Mutating a nanobody against a permease prefix domain protein

The target was a permease prefix domain 1-containing protein from Bacillaceae, possibly just one domain of it.

Target sequence: MNHLRKHVDELFKEIPDSGKKATIMQEVMQNLEEKVLDLMEQGKAEDDAINKAIVEFGDIEDLKKSLM

Starting nanobody, numbered sequentially along the chain: QVQLQESGGGLVQAGGSLRLSCAASGRTVSDFIMGWFRQAPGKEREFVAAIFDIGDRGKYVDSVKGRFTISRDNSKNTVYLEMNSLKPEDTAVYYCGALESSSGSYLDPEDYDYWGQGTQVTVSS

Predicted complex (target, then binder):
Amino acid sequence: MNHLRKHVDELFKEIPDSGKKATIMQEVMQNLEEKVLDLMEQGKAEDDAINKAIVEFGDIEDLKKSLM
Amino acid sequence: QVQLQESGGGLVQAGGSLRLSCAASGRTVSDFIMGWFRQAPGKEREFVAAIFDIGDRGKYVDSVKGRFTISRDNSKNTVYLEMNSLKPEDTAVYYCGALESSSGSYLDPEDYDYWGQGTQVTVSS
Repeated sequence: MNHLRKHVDELFKEIPDSGKKATIMQEVMQNLEEKVLDLMEQGKAEDDAINKAIVEFGDIEDLKKSLM
Repeated sequence: QVQLQESGGGLVQAGGSLRLSCAASGRTVSDFIMGWFRQAPGKEREFVAAIFDIGDRGKYVDSVKGRFTISRDNSKNTVYLEMNSLKPEDTAVYYCGALESSSGSYLDPEDYDYWGQGTQVTVSS
């Protein structure tokens, strides 16, 4: 069970499934993973690190709009 | 539920090496942050190393950096602690722990959900 995947799944849950959605979610996962690991190394709990990484990603809402 | 069993401890001369194993059953080690802790007599359990459930990155207490390596082998459902350049102050019972909660700190033994029974490491001078 991957907590980061669960957060990203929740973030995109209202968007209908498609190949484009799956591709964008994979790219979001890849970009977030390194940031989450860096924050966890600093001592943050995994949930806190994930939430901070999502906020700092910067363009997730734009990516979601491109799927709508 | 996961059960953890440590092995590989023993008596070694200073400067020597040991590899500890933590075999898991019931669930896969990749579902958890896996940590190694150690406890010397009369002391509290202290953090040694952890491997995160995201990626394969390990984190270490400063006193073991460059000497210890944590790794995970998912095919054997086992986490390892390779210990090199051992010192008498490394003498302790070593415990493997599994942290499932995403709100817990990998540094805090009280946040770990499952523990093995421990394996003794004794480093003679």

Every structure and binding effect you will hear about was computed, not measured.

We began with R57→E, in the binder's CDR2. The arginine had formed salt bridges with the target's E34, D38 and E41. If I had to sum up the prediction in a word, it'd be worse. The model found no reliable way to dock this candidate, presumably because a negative charge now faced three others.

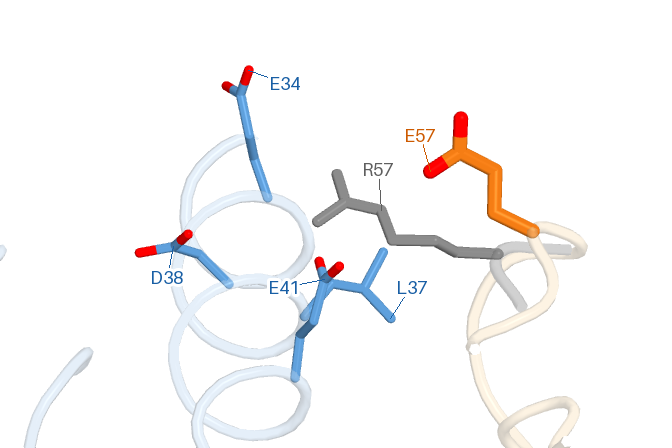
R57→E near the target's E34, L37, D38 and E41, with the old side chain gray, the new one orange and target residues blue. Only one of the repeated predictions is pictured each time, with dashes for its possible hydrogen bonds; some don't hold up in repeat predictions, and the text doesn't count them.

Next came F52→R, also in CDR2, where the phenylalanine had rested against the target's L37, M40 and E41. The mutation presumably made the binder inferior to the starting design. Its placement became uncertain. Even on an acidic target, a positive charge was probably a poor substitute for a ring covering leucine and methionine.

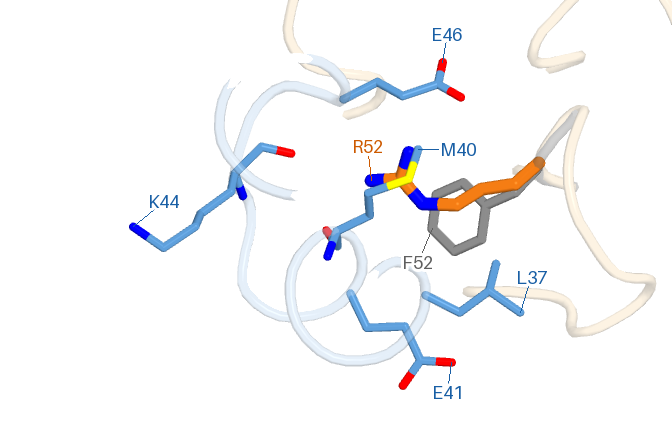
F52→R, laid onto the earlier design's pose, near the target's L37, M40 and E41.

The third candidate combined F52→Y with S102→A and L107→Q in CDR3. F52 had covered that same patch, S102 had lain against the target's H3 and hydrogen-bonded with E46 and D47, and L107 had no consistent partner. This was predicted to be a weaker binder, and no clear binding mode emerged. Losing the serine hydroxyl may have hurt, but I couldn't separate the three mutations.

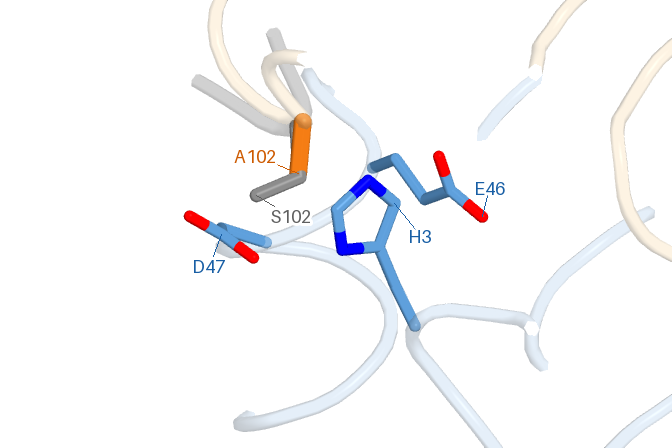
S102→A beside the target's H3, E46 and D47.

Then we had D53→E in CDR2, where the aspartate sat near a like charge, the target's E46. My note on this one read: probably a worse binder. It could not be docked convincingly. Glutamate kept the charge and lengthened its reach, which may have sharpened the repulsion.

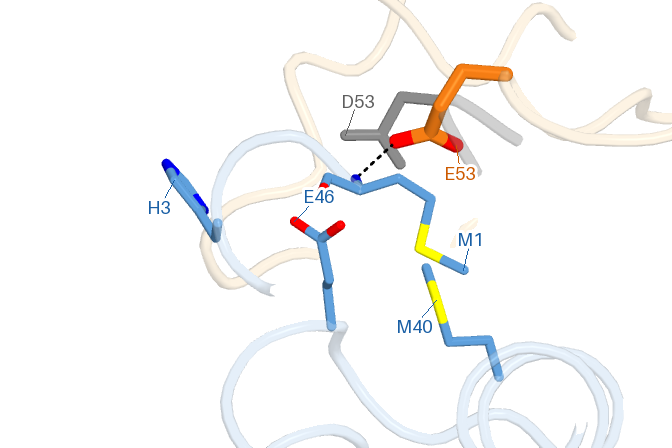
D53→E near the target's M1, H3, M40 and E46.

D31→E, D53→G and S102→T arrived together. D31, in CDR1, had hydrogen-bonded to the backbone of the target's M1, D53 had neighboured E46, and S102 had engaged H3, E46 and D47. The candidate bound worse, according to the prediction, with no dependable pose. Any relief from removing the charge at 53 may have been outweighed by a floppier loop or disturbed hydrogen bonds.

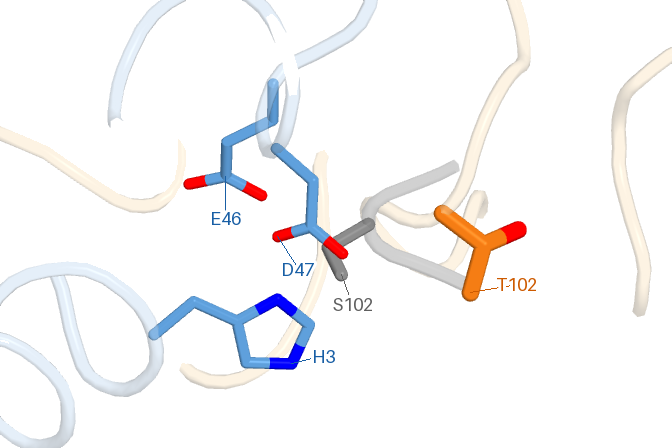
S102→T beside the target's H3, E46 and D47.

Now take L107→E, at a CDR3 leucine that had no lasting contact with the target. In two words, the prediction was far better. The glutamate found no steady partner either, but the binder's neighbouring Y106 settled against the target's M40 and G43 and hydrogen-bonded to the M40 backbone. The binder's I33, E100 and S102 each gave up a contact. I inferred an indirect effect, perhaps a shift of the loop. This became the best design so far.

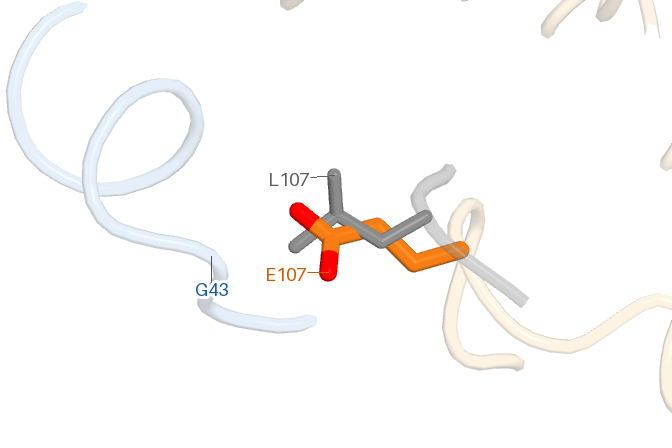
L107→E, shown with the target's G43.

On that background came R57→K. The binder's arginine still bridged to the target's E34, D38 and E41, and also leaned on L37. Lysine presumably left the binder far inferior to the best design so far, and the model lost confidence in the complex. Charge alone seemed insufficient: arginine's broad guanidinium group can hydrogen-bond to several carboxylates in a way that lysine's single amino group struggles to match.

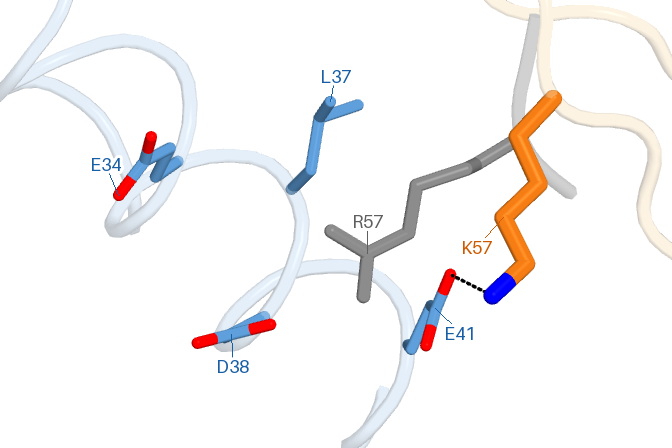
R57→K facing the target's E34, L37, D38 and E41.

R57→F put an aromatic ring in place of the same salt-bridging arginine. This candidate was expected to be a much weaker binder, and it had no trustworthy pose. A ring might have suited the target's L37, but it offered no countercharge to the three acids.

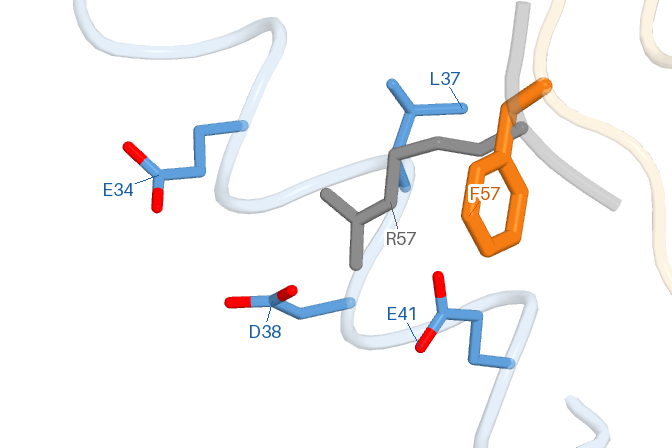
R57→F facing the target's E34, L37, D38 and E41.

The next candidate carried I33→T, R57→V and G58→D. I33 had only grazed the target's M40 and E46, R57 had held the acidic cluster, and G58 had brushed E41. The entry here read: probably a far worse binder. Docking was inconclusive. Losing the arginine might have been enough, given the single substitutions, though an added acid near the target's E41 could also have contributed.

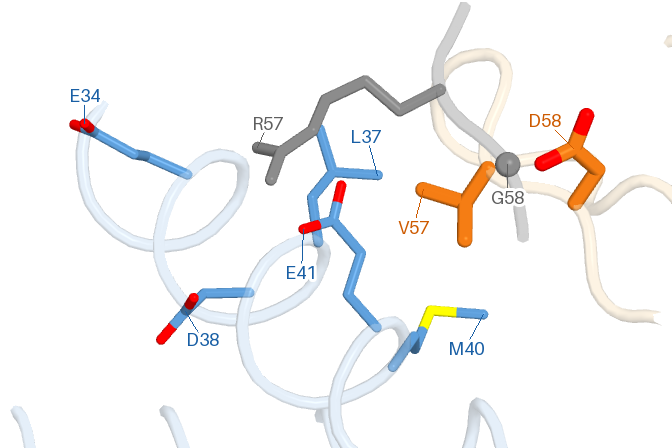
R57→V and G58→D near the target's E34, D38 and E41.

With K59→L we moved to a CDR2 lysine that had hydrogen-bonded to the backbone of the target's E41. The variant probably bound far worse. Leucine touched E41 but could not make that bond. The binder's F52 also lost the target's E41, and Y106 lost M40, although D31 regained its bond to M1. The position seemed to need a hydrogen-bond donor, a positive charge, or both.

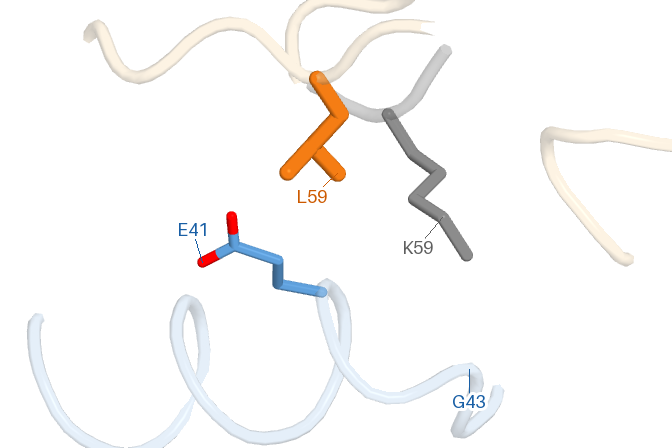
K59→L beside the target's E41 and G43.

K59→R replaced that same lysine, with its bond to the target's E41 backbone. My one-word summary of the prediction would be better. Arginine kept the bond and added contact with the target's G43. Elsewhere, the binder's I54 traded the target's E33 and E46 for M40, R57 gained packing against E41, and F52 left L37. Arginine likely preserved lysine's chemistry while covering more surface, and this became the best design so far.

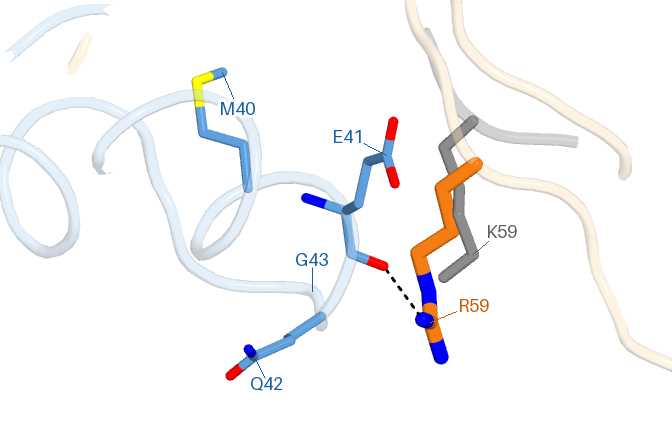
K59→R beside the target's M40, E41, Q42 and G43.

Next door was G58→W, at the glycine that had only skimmed the target's E41. The mutation presumably made the binder far inferior to the best design so far. No credible complex formed, so contacts couldn't tell me why. Perhaps the loop needed glycine's flexibility, or had no room for tryptophan between R57 and R59.

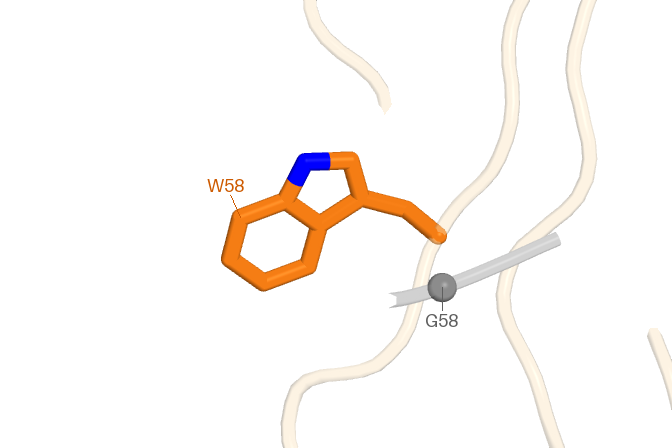
G58→W, with no target residue close enough to be drawn.

D111→N neutralized a CDR3 aspartate that had no regular partner on the target. This candidate was predicted to be about an equally effective binder. Asparagine also stayed out of the interface, and the binder's I54 and Y106 shed some contacts at little apparent cost. The charge here seemed unimportant, and the mutation was not kept in this round.

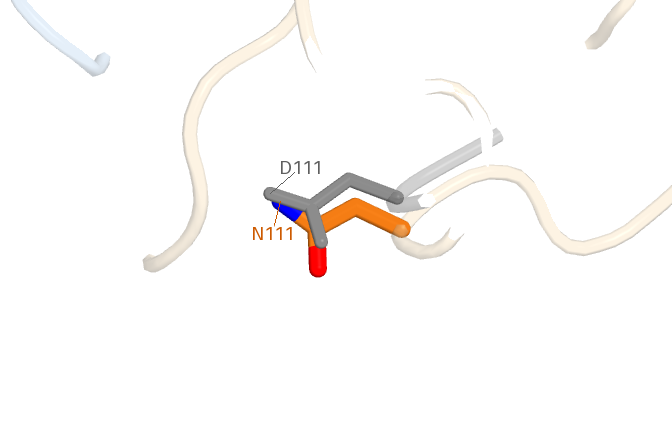
D111→N, with no target residue close enough to be drawn.

D111→N then reappeared alongside I54→L and G104→S. I54, in CDR2, had nestled against the target's M1, V36, L37 and M40, while G104 had just reached A45 and D111 had no steady contact. The annotation was: probably a better binder. L54 lay against the target's E33, V36 and L37, S104 still only grazed A45, and N111 stayed clear. The binder's D31 gained a bond to the target's M1, while Y106 lost some contacts. Leucine may have fitted the helix better, but no candidate tested it alone. All three mutations entered the best design so far.

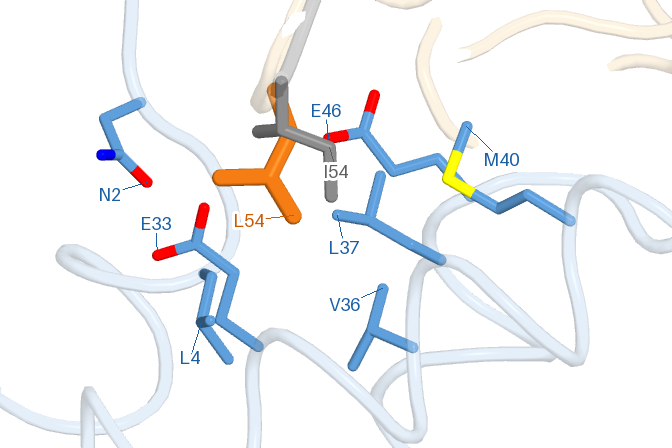
I54→L among the target's E33, V36, L37 and M40.

Then came D31→Y, replacing the aspartate bonded to the backbone of the target's M1. This variant was modelled to bind far worse, and its position on the target was unresolved. A bulky ring probably could not reproduce that short polar link.

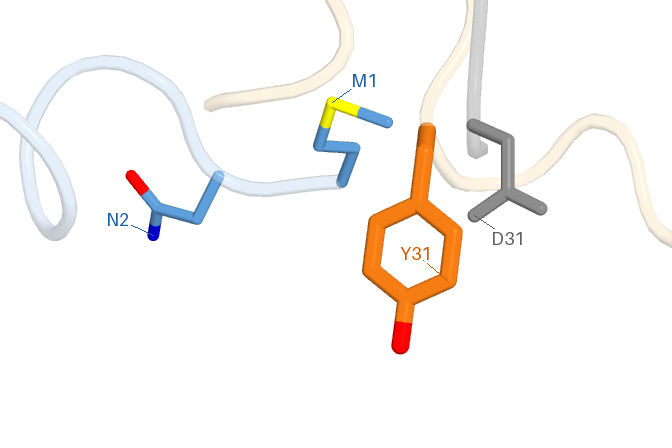
D31→Y, laid onto the earlier design's pose, near the target's M1 and N2.

L54→A shortened the leucine that had lain against the target's E33, V36 and L37. In brief, the prediction was far worse. Alanine reached only the target's M1. The binder's F52 picked up the target's L37, and D53 took over the M1 bond from D31, but that apparently could not replace the buried hydrophobic surface.

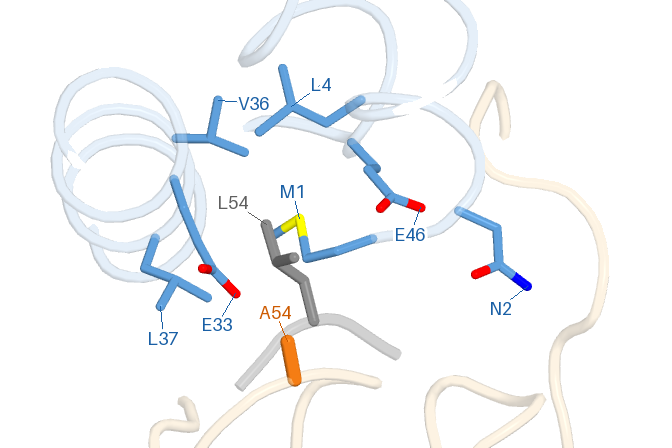
L54→A near the target's M1, E33, V36 and L37.

The best design overall therefore carried I54→L, K59→R, G104→S, L107→E and D111→N. It had a confidently modelled interface and was predicted to bind far better than the starting nanobody.

Final sequence: QVQLQESGGGLVQAGGSLRLSCAASGRTVSDFIMGWFRQAPGKEREFVAAIFDLGDRGRYVDSVKGRFTISRDNSKNTVYLEMNSLKPEDTAVYYCGALESSSSSYEDPENYDYWGQGTQVTVSS

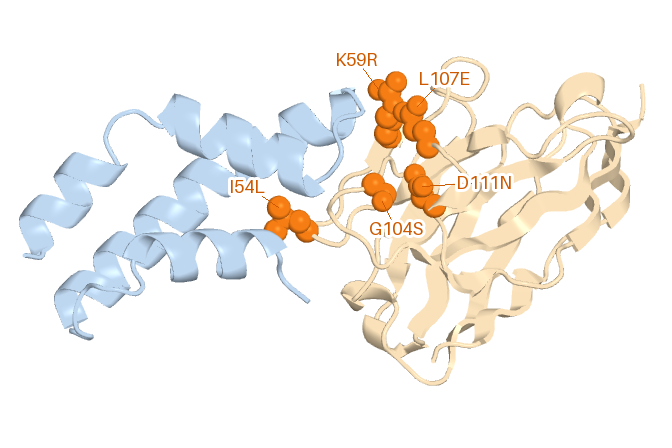
The final complex, with the target pale blue, the binder pale orange and the side chains that differ from the start as orange spheres.

So what did this target want from a binder? The predictions favored a CDR2 that matched both the acidic and the hydrophobic parts of one helix. That meant arginine at binder position 57 for the target's E34, D38 and E41, and arginine at 59 for the E41 backbone and G43. It also meant phenylalanine at 52 over the target's M40 and E41, and a sizeable aliphatic side chain at 54 against V36 and L37.

Around that core, the favored design kept small polar residues, with D31 bonded to the target's M1 and S102 to H3, E46 and D47. The binder's Y106 met the target's M40 and G43, and glutamate beat leucine at 107 without a steady contact of its own.

The predictions argued against replacing the binder's R57, even with lysine, and against arginine at 52, glutamate at 53, alanine at 54, leucine at 59, or a bulky ring at 31 or 58.